Interviewer: A phenylalanine stands out among the strand residues of this site. The target is a DUF3168 domain-containing protein from Hyphomicrobiales: MGRAVIDPSLALQTALRAHLIADPAVTPLVDPASIRDGAMRPDELPAILFGAGSIMMHGRASGGQFVATVFLDLHVWAIEDGLDRAKHIGAAVARRLMDWPTGDGFALDDFKHSRTVWPRDPDPKFGHGVLSIEAVVRWSI

The starting design is an 86-residue minibinder: MDKEKLIELVEKLLELSDGGVPYLGDDEEYNELVKEAAEVLDELDDDVFDEDDLEYDEDGYLTARQKHEVISLALTYYYYYKYYDK

Here is the predicted structure of the unmutated complex.
Amino acid sequence: MGRAVIDPSLALQTALRAHLIADPAVTPLVDPASIRDGAMRPDELPAILFGAGSIMMHGRASGGQFVATVFLDLHVWAIEDGLDRAKHIGAAVARRLMDWPTGDGFALDDFKHSRTVWPRDPDPKFGHGVLSIEAVVRWSI
Amino acid sequence: MDKEKLIELVEKLLELSDGGVPYLGDDEEYNELVKEAAEVLDELDDDVFDEDDLEYDEDGYLTARQKHEVISLALTYYYYYKYYDK
């Protein structure tokens, strides 16, 4: 009886973290311990932070499943020291996101990295990138 | 000023959400605030956002994806100005 209740945003984030940590192109650039939750400029750099996700429910699909669109951001942070480090990390992440993450208890009907922007931190030593992700997540009750 | 306007808009959006307006939902006041935030973001940093490319659904509201992208960027600059630029 005890089917687990799934938060599709948390499920996607958990799968994405594992997906990034598994990539040998990403982990030399960002320590796995610095791939974590966060919205604010981190104390330990470089880092990849998961921003708060947003969920748009589409209601029930046939067969007793739920479908939702999840919007999620990845924040890339680095001290730039004249080397454009955040952009190098962002490129590695964007390439990894061309492959879909996987996880237990849900399926992806769609997954894309839709946008990258480079907002300008008031302190010019910091590089900051925001990669926008959109996924359609399907799961059972 | 553009920085203060952005802070004001983000705080209004947060207040509406606390009042029960669904995040990314279709609410007229919410939709107009998100559109205003997009305009201010374009003025603050035209390299990261172009308000002329906003996406609308068939009912004339910003799409959920577009609302998310504007709100996410607005929050990013809100943190910069409220917490880091002091």

How do they meet?

Designer: All structures and binding verdicts here come from computation, and none from measurement. That phenylalanine is the target's F71, modelled against the binder's L24 in strand 1 and A64, R65 and H68 in helix 3. The helix continues past the target's D73 and R115, then presents tyrosines to the loops around M40 and P119. Each variant is compared with the running best, initially this design.

Interviewer: Does A64G+T76W impair binding?

Designer: Yes, predicted binding is severely impaired, and no reliable complex emerges. In the starting design, A64 rests against the target's M56 and F71, and T76 against its P119. Glycine may loosen the helix and tryptophan may crowd the interface, but their effects can't be separated.

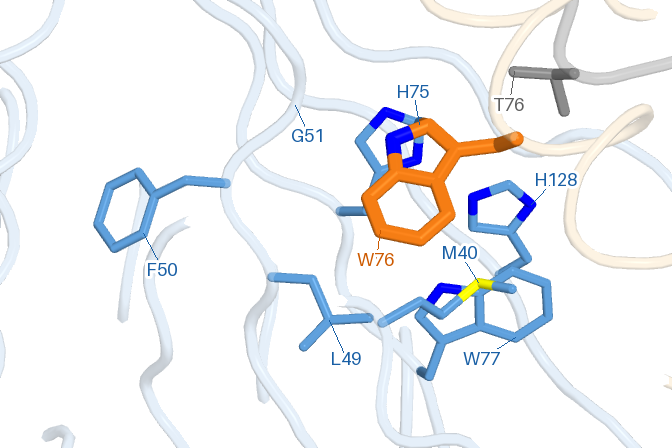
T76W near the target's M40, H75, W77 and H128, with the old side chain gray, the new one orange and target residues blue. The close-ups each come from a single predicted structure, whose polar contacts are dashed; some don't hold up in repeat predictions, and the text doesn't count them.

Interviewer: Is P22F+F49Q favourable or unfavourable?

Designer: Favourable in the prediction, so it becomes the running best. P22 makes no consistent contact, whereas F22 lies against the target's S54 and forms backbone hydrogen bonds with G53 and I55. The binder's V21, Y23 and L24 also engage I55. Proline lacks an amide hydrogen, so replacing it plausibly lets the strands pair. Meanwhile, loop residue Q49 only grazes the target's R115, which F49 leans on.

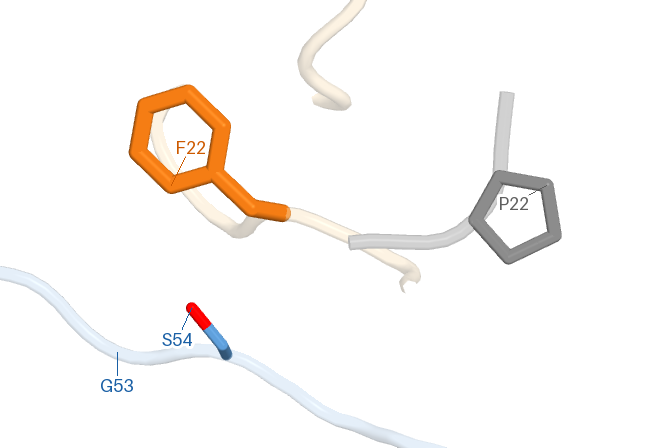
P22F beside the target's G53 and S54, with the old binder laid onto the new pose.

Interviewer: How does predicted affinity change with Y80K+D85V?

Designer: It falls. In helix 3, K80 keeps tyrosine's hydrogen bond to the target's H128 and adds a salt bridge to D121, but loses contact with P119. V85 touches the target's P122, as D85 does. The binder's H68 and L73 also lose contacts. A broad ring may suit this loop better than a flexible, charged chain.

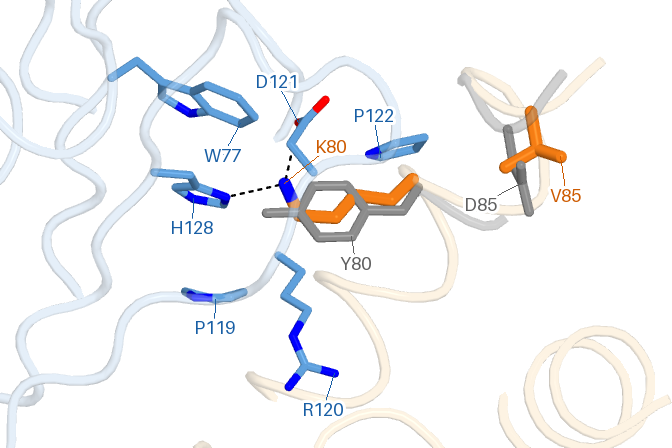
Y80K and D85V with the target's W77, P119 to P122 and H128.

Interviewer: Does D45E+E69F weaken binding?

Designer: No, predicted binding improves, and both mutations join the running best. D45, in a loop, hardly reaches the target's R120, while the longer E45 forms a salt bridge with it. In helix 3, F69 gives up glutamate's salt bridge to the target's R115 but stays against that residue, makes a backbone hydrogen bond to it and reaches S132. Either mutation could account for the gain.

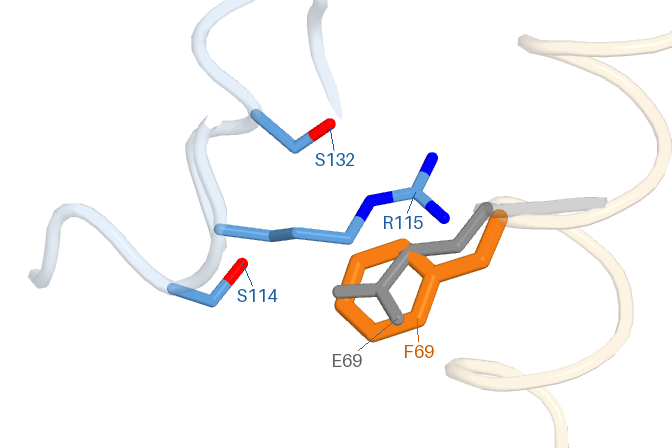
E69F beside the target's S114, R115 and S132.

Interviewer: Is V48E+K82Q good or bad for binding?

Designer: Bad, according to the model. Neither position holds a lasting contact before or after, so the effect appears indirect. The binder's Y83 and Y84 gain contacts with the target's R41, but F69 loses its hydrogen bond to R115, and Y77 lets go of the target's P119 and R120.

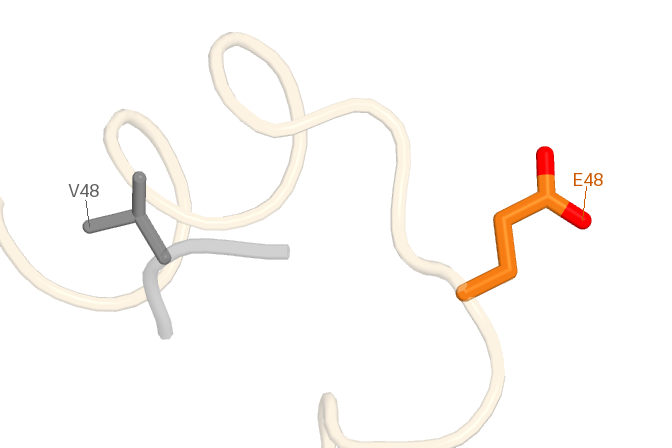
V48E, with the old binder laid onto the new pose and no target residue close enough to draw.

Interviewer: What does Q66E+L73F do to predicted affinity?

Designer: It lowers it. Position 66 stays clear of the target either way. The binder's L73 touches both R115 and V117 on the target, whereas F73 keeps only V117, and F69's hydrogen bond to R115 disappears. The rigid ring may fit here less well than leucine.

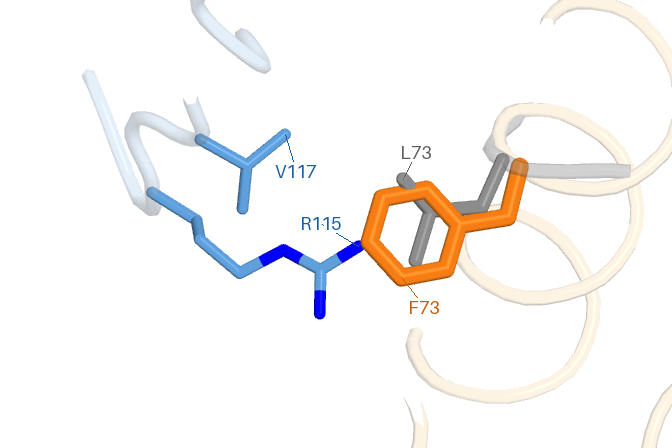
L73F beside the target's R115 and V117.

Interviewer: Does F22Y+T76Y harm binding?

Designer: Yes, predicted binding suffers greatly, and the binder shifts. Y22 touches the target's A52 and S54 but lacks F22's backbone bonds, while V21 and Y23 leave the target's I55. Y76 trades the target's P119 for M40, W77 and H128, hydrogen-bonding to that histidine. These new contacts apparently can't make up for the lost strand pairing.

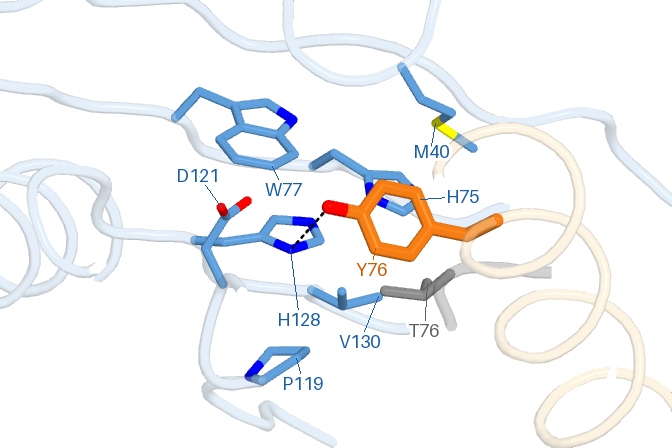
T76Y among the target's M40, W77, P119 and H128.

Interviewer: Which way does R65L+Y77V move binding?

Designer: It is predicted to be strongly unfavourable. L65 still meets the target's F71 and removes a like-charge approach to K112, but sacrifices the salt bridge to E134. The binder's Y77 rests on the target's P119 and hydrogen-bonds to the R120 backbone; the short V77 does neither. Helix 3 thus loses polar anchors at separate points.

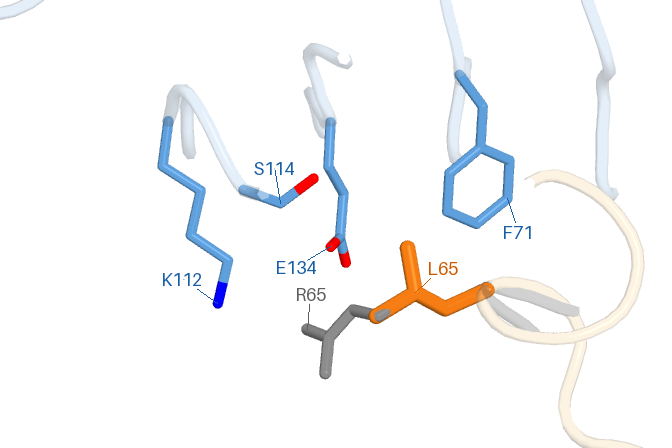
R65L with the target's F71, K112, S114 and E134.

Interviewer: Describe the predicted affinity after F22L+Y23L.

Designer: It drops sharply. L22 merely brushes the target's I55, without the backbone bonds to G53 and I55, and L23 loses tyrosine's contact with I55. The binder's V21 and L24 lose their hold on that residue too. Leucine can make the same backbone bonds in principle, so the rings may help position the strand.

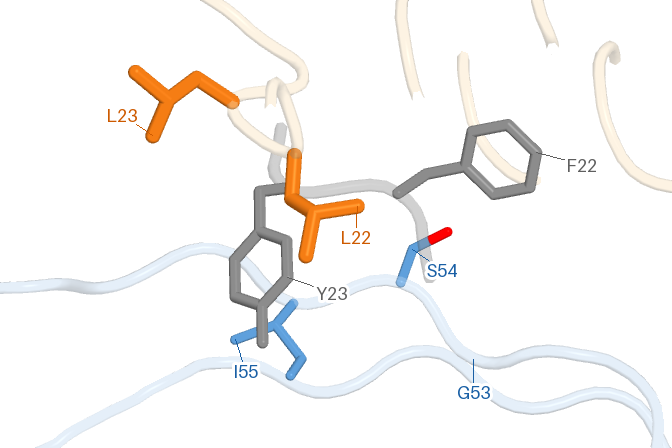
F22L and Y23L along the target's G53, S54 and I55.

Interviewer: Does L24H+D85E impair binding?

Designer: Yes, in the prediction. H24 keeps contact with the target's S54 and reaches M56, but lacks leucine's backbone hydrogen bond to I55. Near the binder's end, E85 sits more fully against the target's P122 than D85 does. The weakened strand pairing seems the likelier cause.

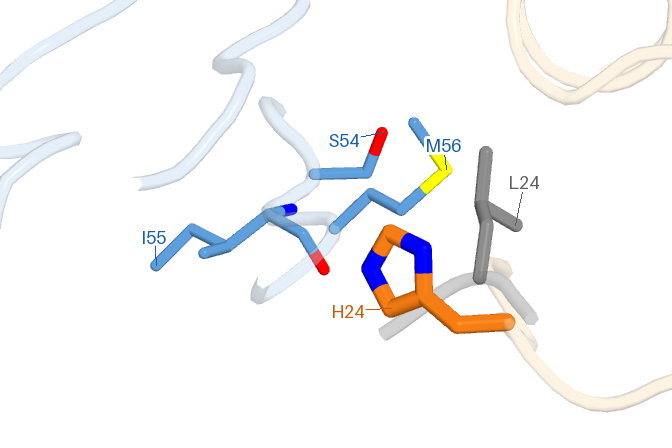
L24H beside the target's S54, I55 and M56.

Interviewer: Is F22Y+D46Y favourable or unfavourable?

Designer: Highly unfavourable, as modelled. Loop position 46 goes from no regular contact to a glancing one with the target's R120. Y22 stays on the target's S54, but the backbone bonds from positions 22 and 24 vanish. Both variants carrying F22Y lose strand pairing, which suggests that even an added hydroxyl is poorly tolerated.

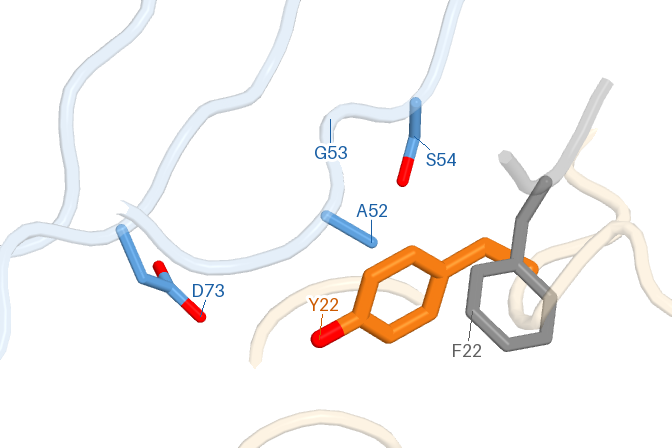
F22Y near the target's A52, G53, S54 and D73.

Interviewer: What happens to predicted affinity with L24Y+T76S?

Designer: It falls steeply, and the binder can't be placed with confidence, so there are no new contacts to interpret. Tyrosine might disturb L24's fit against the target's S54 and I55. Serine lacks threonine's methyl group, which might help it meet the target's P119.

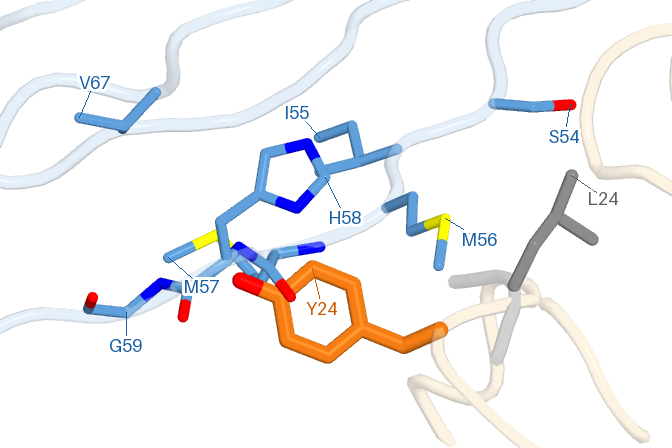
L24Y near the target's S54, I55 and M56, with the variant laid onto the earlier design's pose.

Interviewer: Does V21Y+F69P hurt binding?

Designer: Yes, the predicted damage is large. V21 sits against the target's I55, while Y21 only skims I55 and D7. P69 still touches the target's R115 but loses the hydrogen bond and the S132 contact. Proline may also distort helix 3, consistent with A64 leaving the target's F71 and Y80 drawing back from its H128.

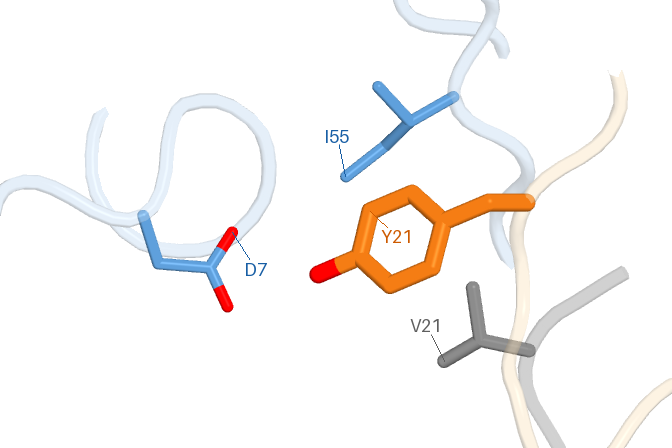
V21Y near the target's D7 and I55, with the old binder laid onto the new pose.

Interviewer: Does Q49F+T76N work for or against binding?

Designer: Heavily against, the model predicts. Position 49 has no stable contact with either side chain, and N76 touches the target's P119 just as threonine does, so local contacts explain little. Elsewhere, F69 loses its R115 hydrogen bond and S132 contact, and Y80 loses its packing against the target's H128, hinting that the helix sits differently.

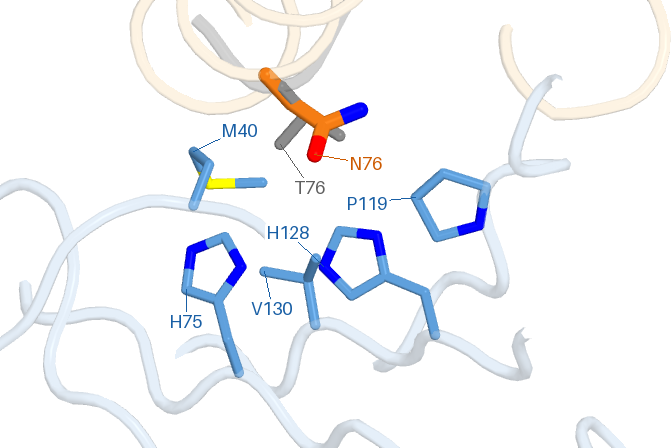
T76N among the target's M40, H75, P119, H128 and V130.

Interviewer: How does predicted affinity respond to R65L+F69E?

Designer: It declines. L65 again keeps the target's F71 and forfeits the salt bridge to E134. E69 restores the starting design's salt bridge to the target's R115, at the expense of the backbone hydrogen bond and the S132 contact. The recovered charge pair apparently doesn't cover those losses.

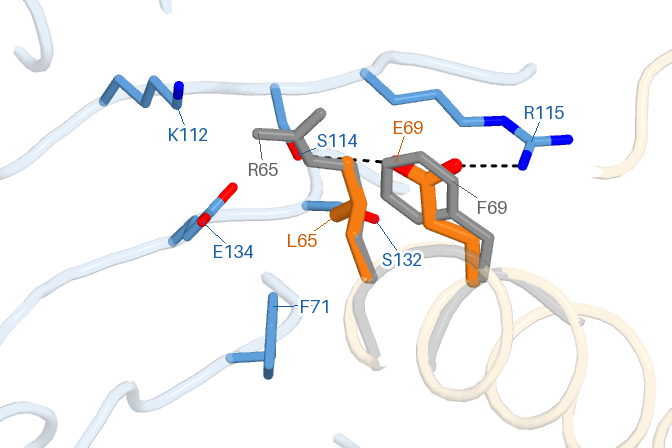
F69E and R65L with the target's F71, K112, R115, S132 and E134.

Interviewer: Does F69E+S72T impair binding?

Designer: Yes, binding is expected to weaken. T72 preserves serine's hydrogen bond to the target's D73 and adds some packing there, while E69 makes the same trade as before. Since both variants with F69E fare worse, I infer that this surface prefers phenylalanine despite the nearby arginine, though neither isolates the mutation.

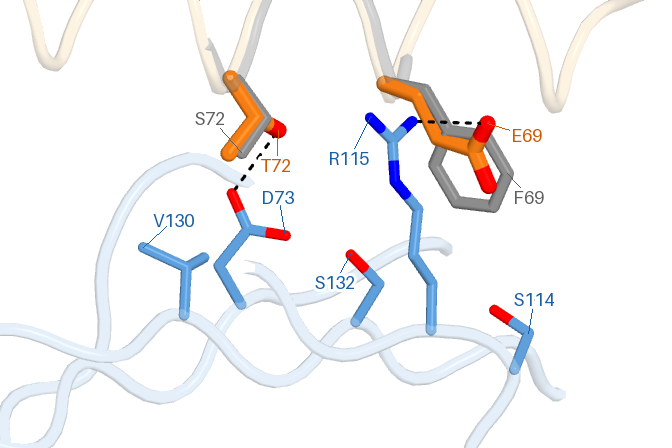
F69E and S72T with the target's D73, R115 and S132.

Interviewer: Is F22L+S72D helpful or harmful?

Designer: Very harmful in the prediction, which settles on no trustworthy arrangement. Aspartate replaces a hydroxyl bonded to the target's D73 with a negative charge that would probably repel it. But F22L also appears in an earlier variant that loses strand pairing, so either could be responsible.

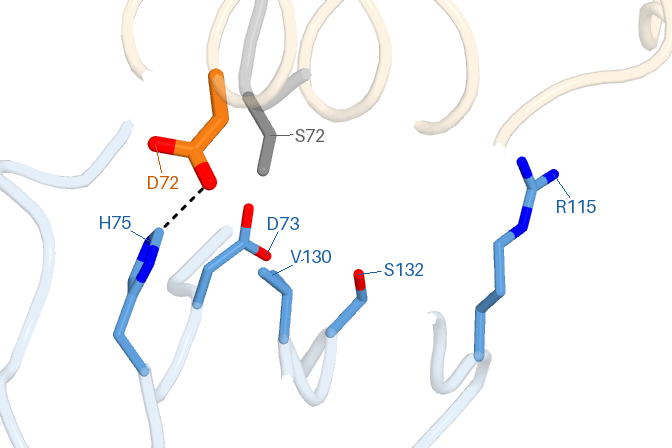
S72D near the target's D73, H75 and R115.

Interviewer: Where does predicted affinity go with F22G+L24M?

Designer: Far down. G22 loses all of phenylalanine's contacts. M24 spreads across the target's S54, M56 and F71 but lacks the backbone bond to I55, and the binder's H68 detaches from S54. Glycine may leave the strand too flexible to pair, and extra side-chain contact doesn't appear to compensate.

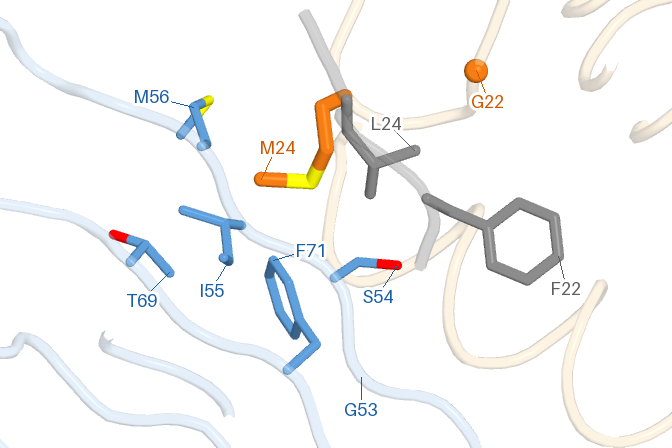
L24M and F22G with the target's G53 to M56 and F71.

Interviewer: Does R65M+S72N weaken binding?

Designer: Yes, predicted binding is much weaker. M65 retains the target's F71 but can't form the salt bridge to E134. N72 keeps the hydrogen bond to the target's D73 and adds one to H75, yet F69 loses its bond to R115. The missing salt bridge may contribute, as may a larger residue at position 72 nudging the helix.

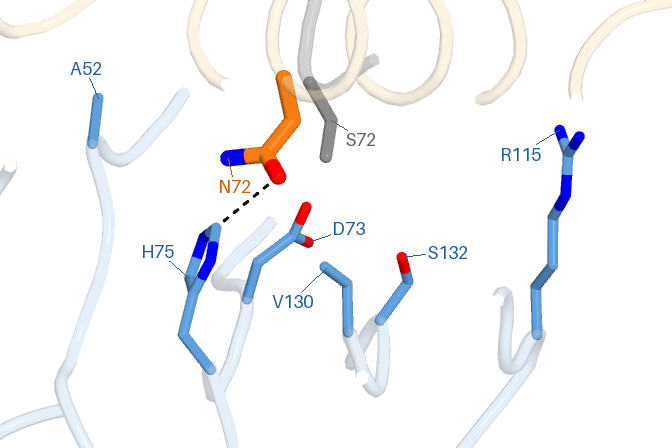
S72N among the target's D73, H75, R115 and S132.

Interviewer: Which design comes out best overall?

Designer: The one carrying P22F+F49Q+D45E+E69F. It is predicted to bind far better than the start, with a confidently modelled interface: MDKEKLIELVEKLLELSDGGVFYLGDDEEYNELVKEAAEVLDELEDDVQDEDDLEYDEDGYLTARQKHFVISLALTYYYYYKYYDK

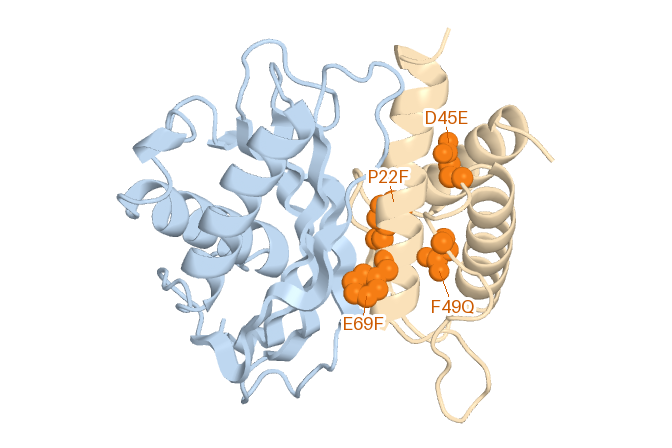
The whole final complex, with the target pale blue, the binder pale orange and side chains that differ from the start as orange spheres.

Interviewer: What does this target want from a binder?

Designer: The predictions favour a strand paired with the target's G53 to I55, using the binder's F22 and L24, supported by V21 and Y23. Along helix 3, they favour a small A64 by the target's M56 and F71, a positive R65 for E134, and hydrogen-bonding H68 and S72 for D73. Hydrophobic F69 and L73 cover the target's R115. Further along, a compact T76 and aromatic Y77 and Y80 meet the target's P119 loop, while Y79, Y83 and Y84 cover M40. From a binder loop, E45 reaches the target's R120.

Because the mutations come in pairs, individual preferences remain inferences. The predictions argue against proline or glycine in the pairing strand, proline in the helix, a negative charge facing the target's D73, and removing R65's charge. Every variant that replaces F22 or T76 fares far worse, even with a similar side chain. Above all, they favour keeping the backbone hydrogen bonds rather than trading them for extra side-chain contacts.